Minibinder edits against a Burkholderiaceae GCN5-related N-acetyltransferase

A tyrosine stands on a short helix of the target, with a proline-rich loop, a strand and an acidic stretch following it in the chain. The target is a GCN5-related N-acetyltransferase from Burkholderiaceae, possibly one domain of it, and the binder is an 80-residue helical minibinder. Every structure and every effect on binding described here is computed, not measured.

Target sequence: MTMTTIRVSDTEVQVERTLYTFAQKNDADAFQRCLADSSIDSCYRTHPPLSAQPTLPDAQPDDPARGSTISPSLGGMP

Starting binder: SNSHRLERERRRLQRQPNALMRQHAKKHARLKELEAAIAAGGASAAQRRERQRLEREIDRLFAQIMRIHRQIEAILEKLA

Modelled complex:
């Protein structure tokens, strides 16, 4: 189990360090289901997102309490 | 300076995937329509040819999008 998939909202699926945004809930559902059986490149190709944003290590290295920024806090600061 | 040049290049590249991703998604939606028509047995020869052309266009767009994403990641690692 090396690939981490998180459903962020009805239209957002985070896979490891990339946040994928979709036009509709059904598109995100299909993408997430695809990831259970296929590679991310394959699923990107078959269920194309509208955008992809990397969750970068340096986007907010010292600001983990702000979970709604470009790089959400993964450290779990209160 | 080199950091400013890299930031300009990153911002320039970041705008390209958005437009390409919308084009890719639009062509993919059309491809799904054609595949459904073919599966139902009602697709014309012109529709089948269009499906083949769209597959090539989608492959090209996908490769372009992925190359740009890799370039952006490489720049962000340099800026880190």
């Amino acid at each position: 189990m090396t690939m981490t998939t998180i459903r962020v909202s009805d239209t957002e699926v985070q896979v490891e360090r990339t946040l994928y945004t979709f036009a509709q809930k059904n598109d995100a559902d299909a993408f997430q289901r695809c990831l259970a059986d296929s590679s991310i490149d394959s699923c990107y190709r078959t269920h194309p997102p509208l955008s992809a944003q990397p969750t970068l290590p340096d986007a907010q290295p010292d600001d983990p309490a702000r979970g709604s920024t470009i790089s959400p806090s993964l450290g779990g600061m209160p | 300076s080199n950091s400013h040049r890299l930031e300009r290049e990153r911002r320039r590249l970041q705008r390209q995937p958005n437009a390409l991703m919308r084009q890719h998604a639009k062509k993919h939606a059309r491809l799904k329509e054609l595949e459904a028509a073919i599966a139902a047995g009602g697709a014309s020869a012109a529709q089948r040819r269009e499906r083949q052309r769209l597959e090539r266009e989608i492959d090209r767009l996908f490769a372009q999008i992925m190359r740009i994403h890799r370039q952006i990641e490489a720049i962000l690692e340099k800026l880190a």

Each candidate is made from the working design, the best so far, and compared with it. The starting binder has no reliably modelled position on the target.

The first candidate is E77D, in the binder's second helix, and its predicted affinity is higher. The binder now settles into a definite pose, with Asp77 forming a salt bridge to the target's loop residue Arg17. Both side chains are acidic, so the shorter one may simply place the charge better, though there is no earlier pose to check this against. E77D enters the working design.

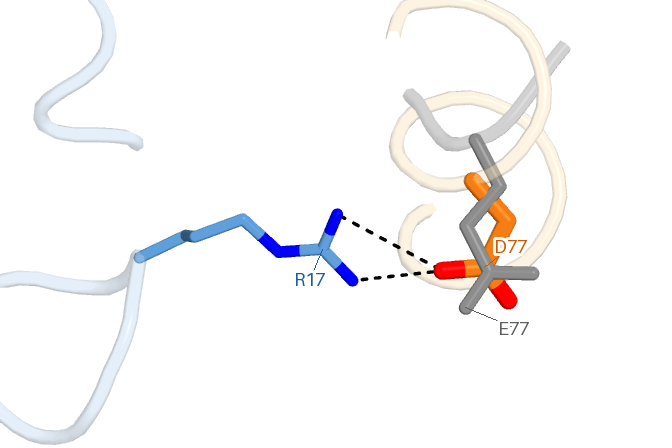
E77D beside target Arg17, with the old side chain in gray, the new one in orange and target residues in blue. The close-ups each come from a single predicted structure, whose polar contacts are dashed; the description keeps to bonds found in a majority of the models.

Against the target, the form carrying Q14N and E73S is predicted to perform worse. Gln14, in the first helix, had hydrogen-bonded to the backbone of target Ala52 and rested on Pro54, while Glu73, in the second, had made another salt bridge to Arg17. With both shortened, no dependable pose emerges. Either edit could be responsible, and the pair is dropped.

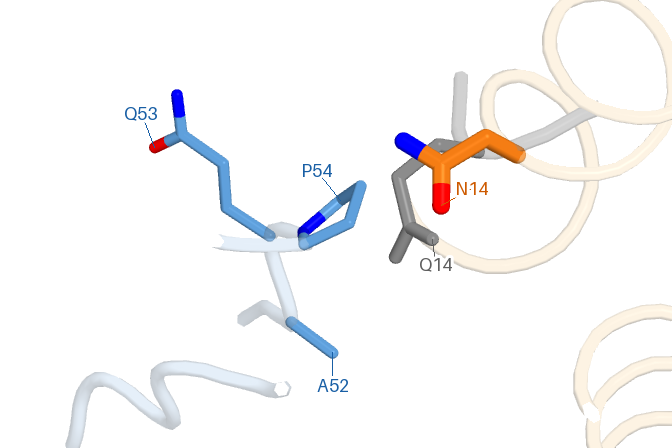
Q14N with target Ala52, Gln53 and Pro54.

E7R, early in the first helix, leaves predicted binding basically unmoved. Glu7 has no lasting contact with the target, whereas Arg7 lies against target Gln60. Elsewhere, binder His28 loses its hydrogen bond to the backbone of target Thr46. The two changes may offset each other, and the working design stands.

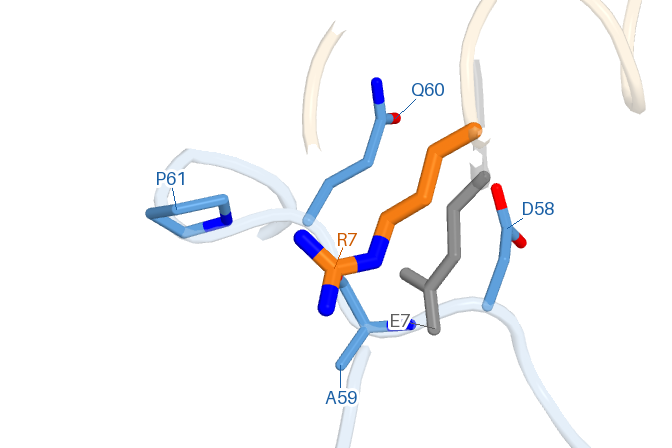
E7R with target Asp58, Ala59, Gln60 and Pro61.

The M21Q variant is expected to bind far less strongly. Met21, in the first helix, nestles against target Tyr44, Pro49, Leu50, Ser51 and Ala52, and with glutamine there the model finds no convincing pose. Glutamine is about as long, but its polar amide is presumably a poor substitute for a greasy side chain on this largely nonpolar patch. Met21 stays.

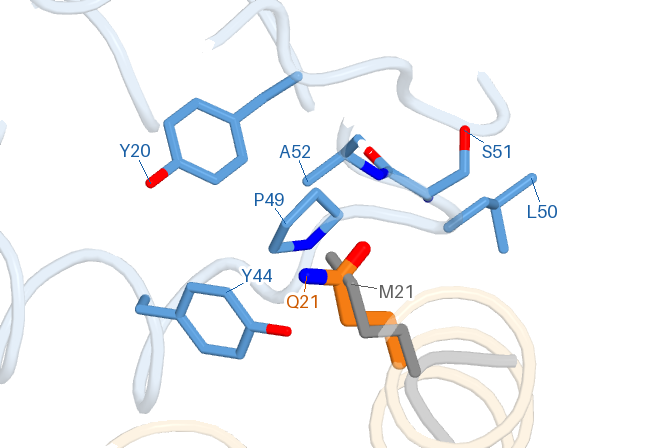
M21Q among target Tyr20, Tyr44, Pro49, Leu50, Ser51 and Ala52.

It would seem from the prediction that E7R with Q14N leaves affinity where it was. Arg7 this time leans on target Asp58, and Asn14 keeps the contact with Pro54 but lacks glutamine's hydrogen bond to Ala52. The pair is not adopted. That asparagine is tolerated here casts suspicion on E73S in the earlier pairing.

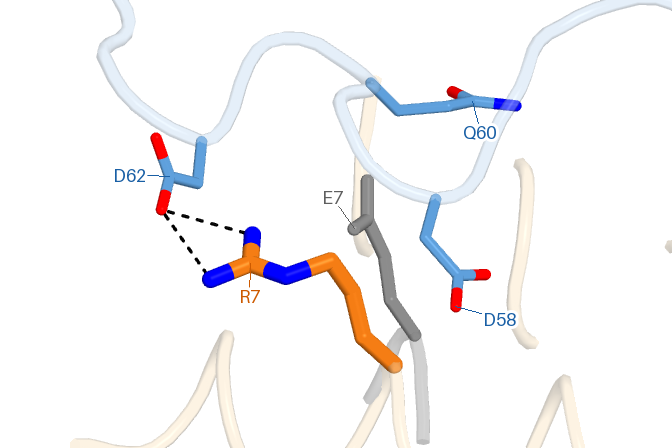
E7R with target Asp58, Gln60 and Asp62.

For the variant with Q14N and I58V, computed affinity is similar to that of the working design. Asn14 again touches Pro54 without bonding to Ala52, and His28 loses its bond to Thr46. Binder position 58, in the second helix, has no regular contact as isoleucine or valine. The lost bonds apparently matter little, and neither edit is kept.

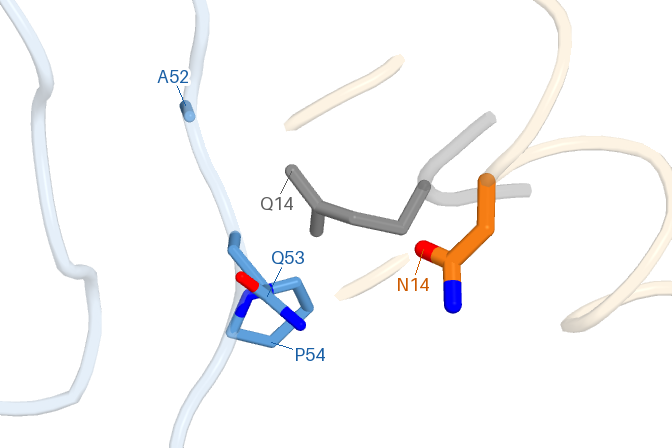
Q14N beside target Ala52, Gln53 and Pro54.

The H28Y form performs worse than the working design in the prediction. His28, in the first helix, hydrogen-bonds to the backbone of target Arg45 and Thr46 and sits against Pro48, where the target's helix gives way to a loop. Tyrosine yields no trustworthy pose, perhaps because its larger ring cannot present a donor at the same distance. Histidine is retained.

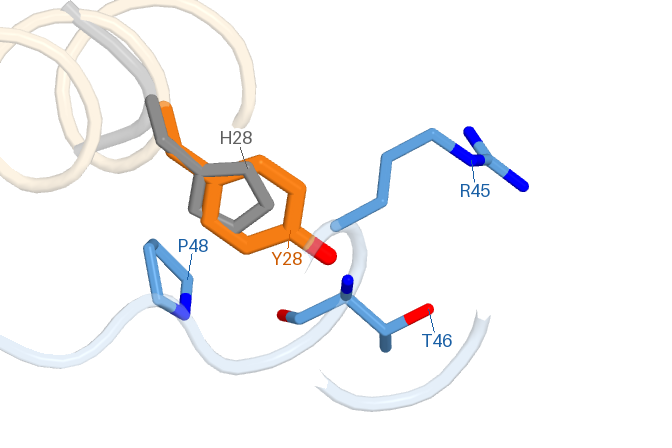
H28Y with target Arg45, Thr46 and Pro48.

R22V basically pushes modelled binding nowhere. Arginine and valine alike only graze target Leu50 from the first helix. Although it neighbours Met21, this position appears too peripheral for size or charge to count, and the edit is set aside.

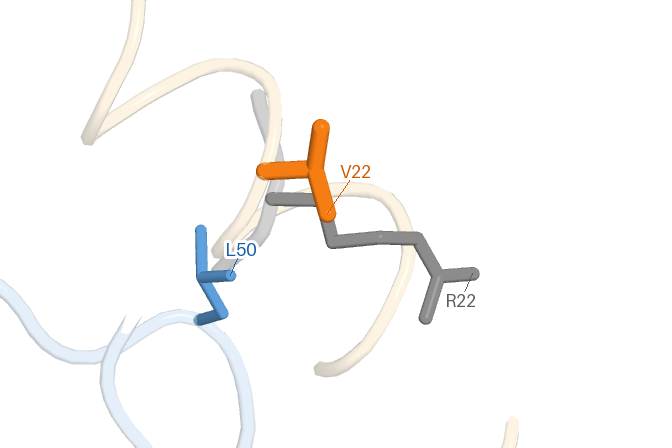
R22V next to target Leu50.

The L76K variant probably binds less strongly, according to the model. Leu76, in the second helix, lies against target Arg17, and with lysine the pose becomes uncertain. A positive charge here would plausibly repel that arginine and compete for the binder's Glu73 and Asp77. Leucine remains.

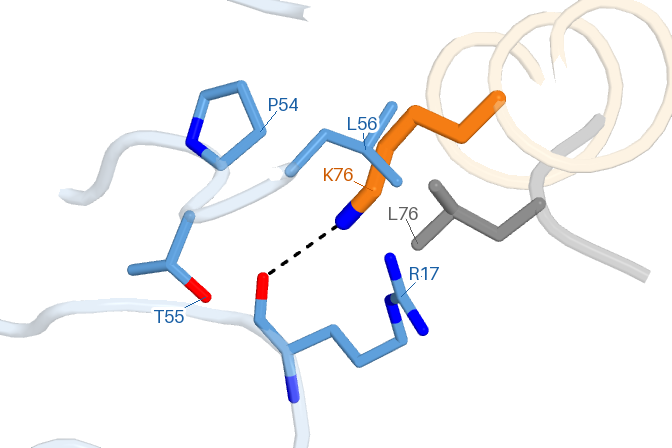
L76K with target Arg17, Pro54, Thr55 and Leu56.

Together, E7R and P17S appear to leave predicted affinity much higher. Where Glu7 made no lasting contact, Arg7 hydrogen-bonds to the backbone of target Ala59 and packs against Ala59 and Pro61. Binder Arg10 also gains a salt bridge to target Asp58.

Binder position 17 makes no persistent contact as proline or serine, but removing a proline may let the first helix sit differently against the acidic stretch. E7R alone changed little and P17S is not tested alone, so the gain belongs to the pair. Both join the working design.

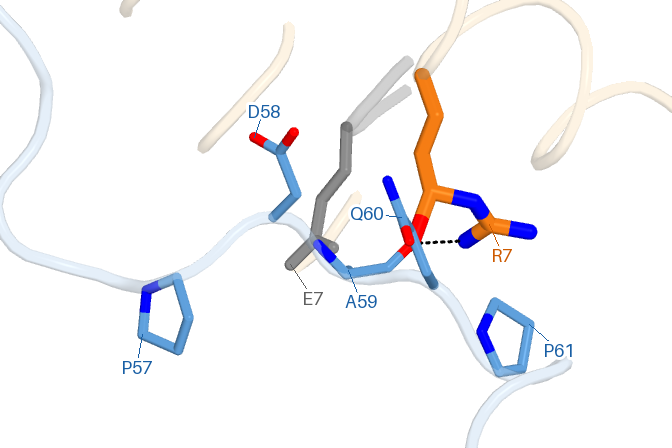
E7R along target Pro57, Asp58, Ala59, Gln60 and Pro61.

Variant R10Y has a far lower predicted affinity. The salt bridge from Arg10 to Asp58 gives way to tyrosine packing on target Leu56. Binder Ile72 and Leu76 pick up contacts with Pro54 and Leu56 respectively, but Arg7 and Gln14 lose their hydrogen bonds to the target backbone. The extra packing seems a poor exchange for the charge pair and its polar neighbours, so Arg10 stays.

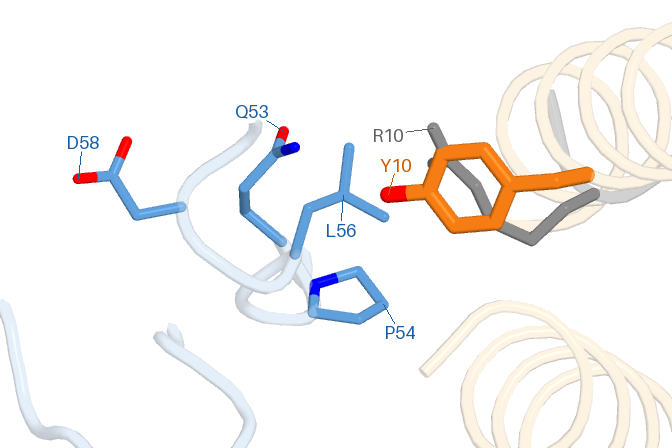
R10Y with target Gln53, Pro54, Leu56 and Asp58.

With E73S alone, the binder is predicted to perform worse against the target. Ser73 still hydrogen-bonds to Arg17, but the salt bridge is gone, as is the bond from Arg7 to Ala59. A neutral hydroxyl is likely a weaker partner for arginine than a carboxylate, which also fits the earlier result for E73S with Q14N. Glu73 is kept.

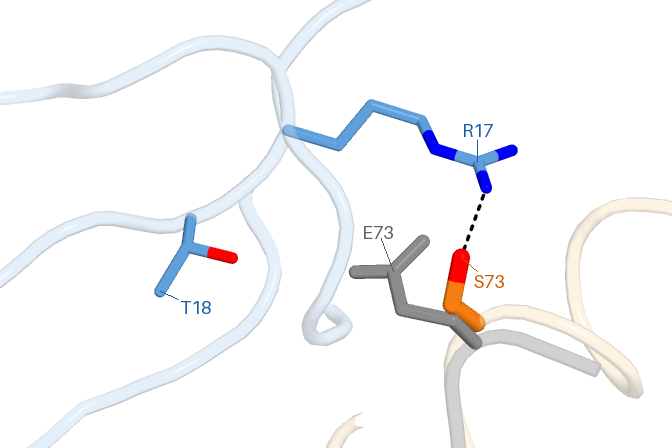
E73S beside target Arg17 and Thr18.

M21I pushes computed binding sharply downward. Isoleucine still touches Leu50, Ser51 and Ala52 but no longer reaches Tyr44 or Pro49. Binder Met66 also loses Tyr44, and the hydrogen bonds from Asn18 to Ala52 and from Arg7 to Ala59 disappear. Taken with M21Q, this suggests that the patch needs both nonpolar character and methionine's unbranched reach. The edit is discarded.

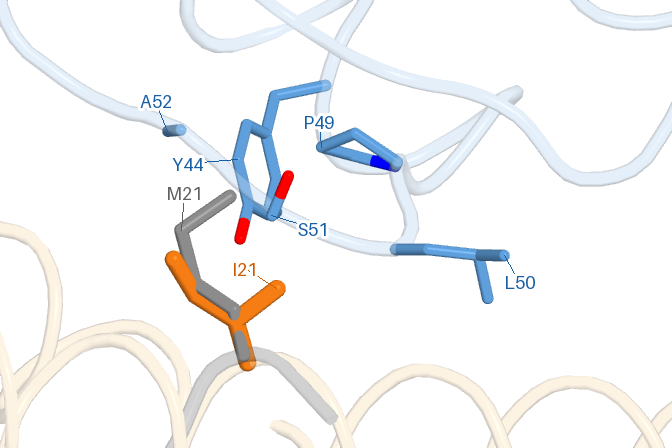
M21I among target Tyr44, Pro49, Leu50, Ser51 and Ala52.

The L76Q variant is expected to bind about as strongly as the working design. In the current pose Leu76 packs against target Pro54, and glutamine does the same. Arg7 trades its bond to Ala59 for a salt bridge to Asp58, while Gln14 loses its bond to Ala52. The position seems to accept a neutral polar side chain more readily than lysine, but the edit is not carried forward.

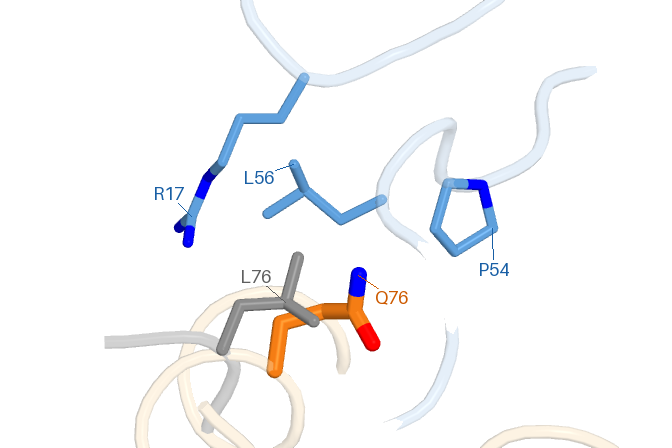
L76Q with target Arg17, Pro54 and Leu56.

On its own, Q14N would seem to leave predicted affinity higher. Asn14 now keeps the hydrogen bond to the Ala52 backbone, though it gives up glutamine's contact with target Gln53, and Arg7 loses its bond to Ala59. The contacts alone do not explain the gain. The earlier Q14N candidates all had Pro17 in the binder, so the shorter amide may suit only the altered helix. Q14N enters the working design.

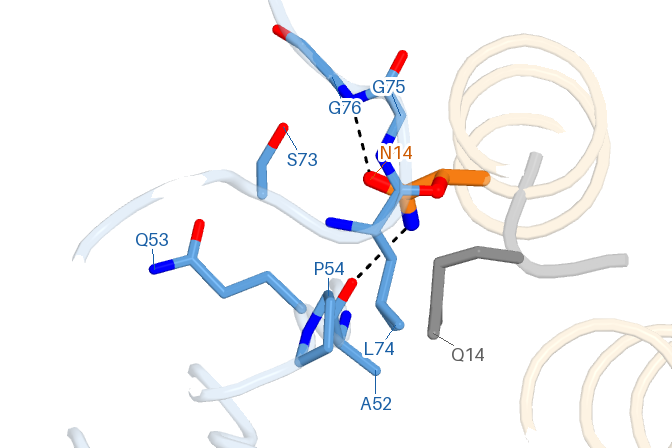
Q14N with target Ala52, Gln53, Pro54, Ser73, Leu74, Gly75 and Gly76.

For the variant with I72V and L76E, predicted affinity is far lower. Position 72 has no stable contact before or after. Glu76 forms a salt bridge to Arg17 in place of leucine's packing on Arg17 and Pro54, and Asn14 loses its bond to Ala52. A third acid around Arg17 may not repay the lost packing, but a contribution from I72V cannot be excluded. Neither edit is kept.

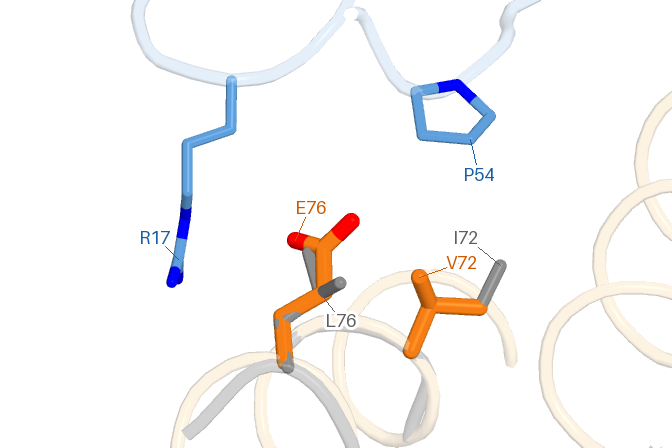
L76E and I72V with target Arg17 and Pro54.

The best design overall carries E7R, Q14N, P17S and E77D. It has a confidently modelled interface and is predicted to bind far better than the starting binder.

Final binder: SNSHRLRRERRRLNRQSNALMRQHAKKHARLKELEAAIAAGGASAAQRRERQRLEREIDRLFAQIMRIHRQIEAILDKLA

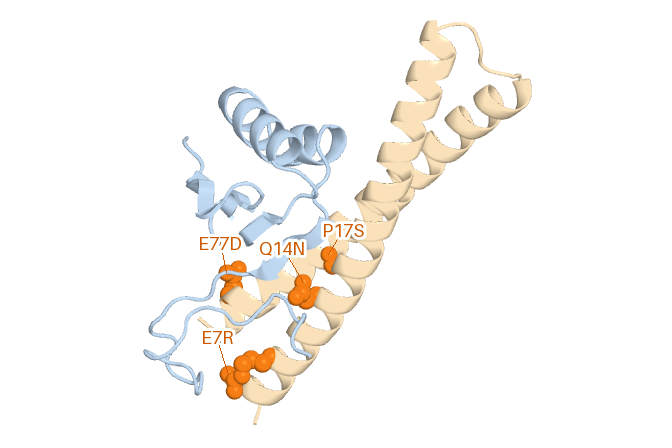
The final complex, with the target in pale blue, the binder in pale orange and side chains that differ from the start as orange spheres.

The predictions favor a long, unbranched, nonpolar side chain at binder position 21, spanning the target from Tyr44 to Ala52, with methionine preferred to glutamine or isoleucine. His24, Phe62 and Met66 also pack around Tyr44, though none is edited here. The exposed target backbone takes compact hydrogen-bonding groups: Asn14 and Asn18 at Ala52, and His28, rather than tyrosine, at Arg45.

Target Arg17 is best served by acids at binder positions 73 and 77, with an uncharged residue at 76 that can lie against Pro54. Serine at 73 and lysine at 76 are disfavored, and glutamate at 76 is suspect. Toward the acidic stretch, the predictions favor keeping Arg10 and combining Arg7 with Ser17, although Arg7's own contacts shift readily. Binder positions 22 and 58 appear to have little say.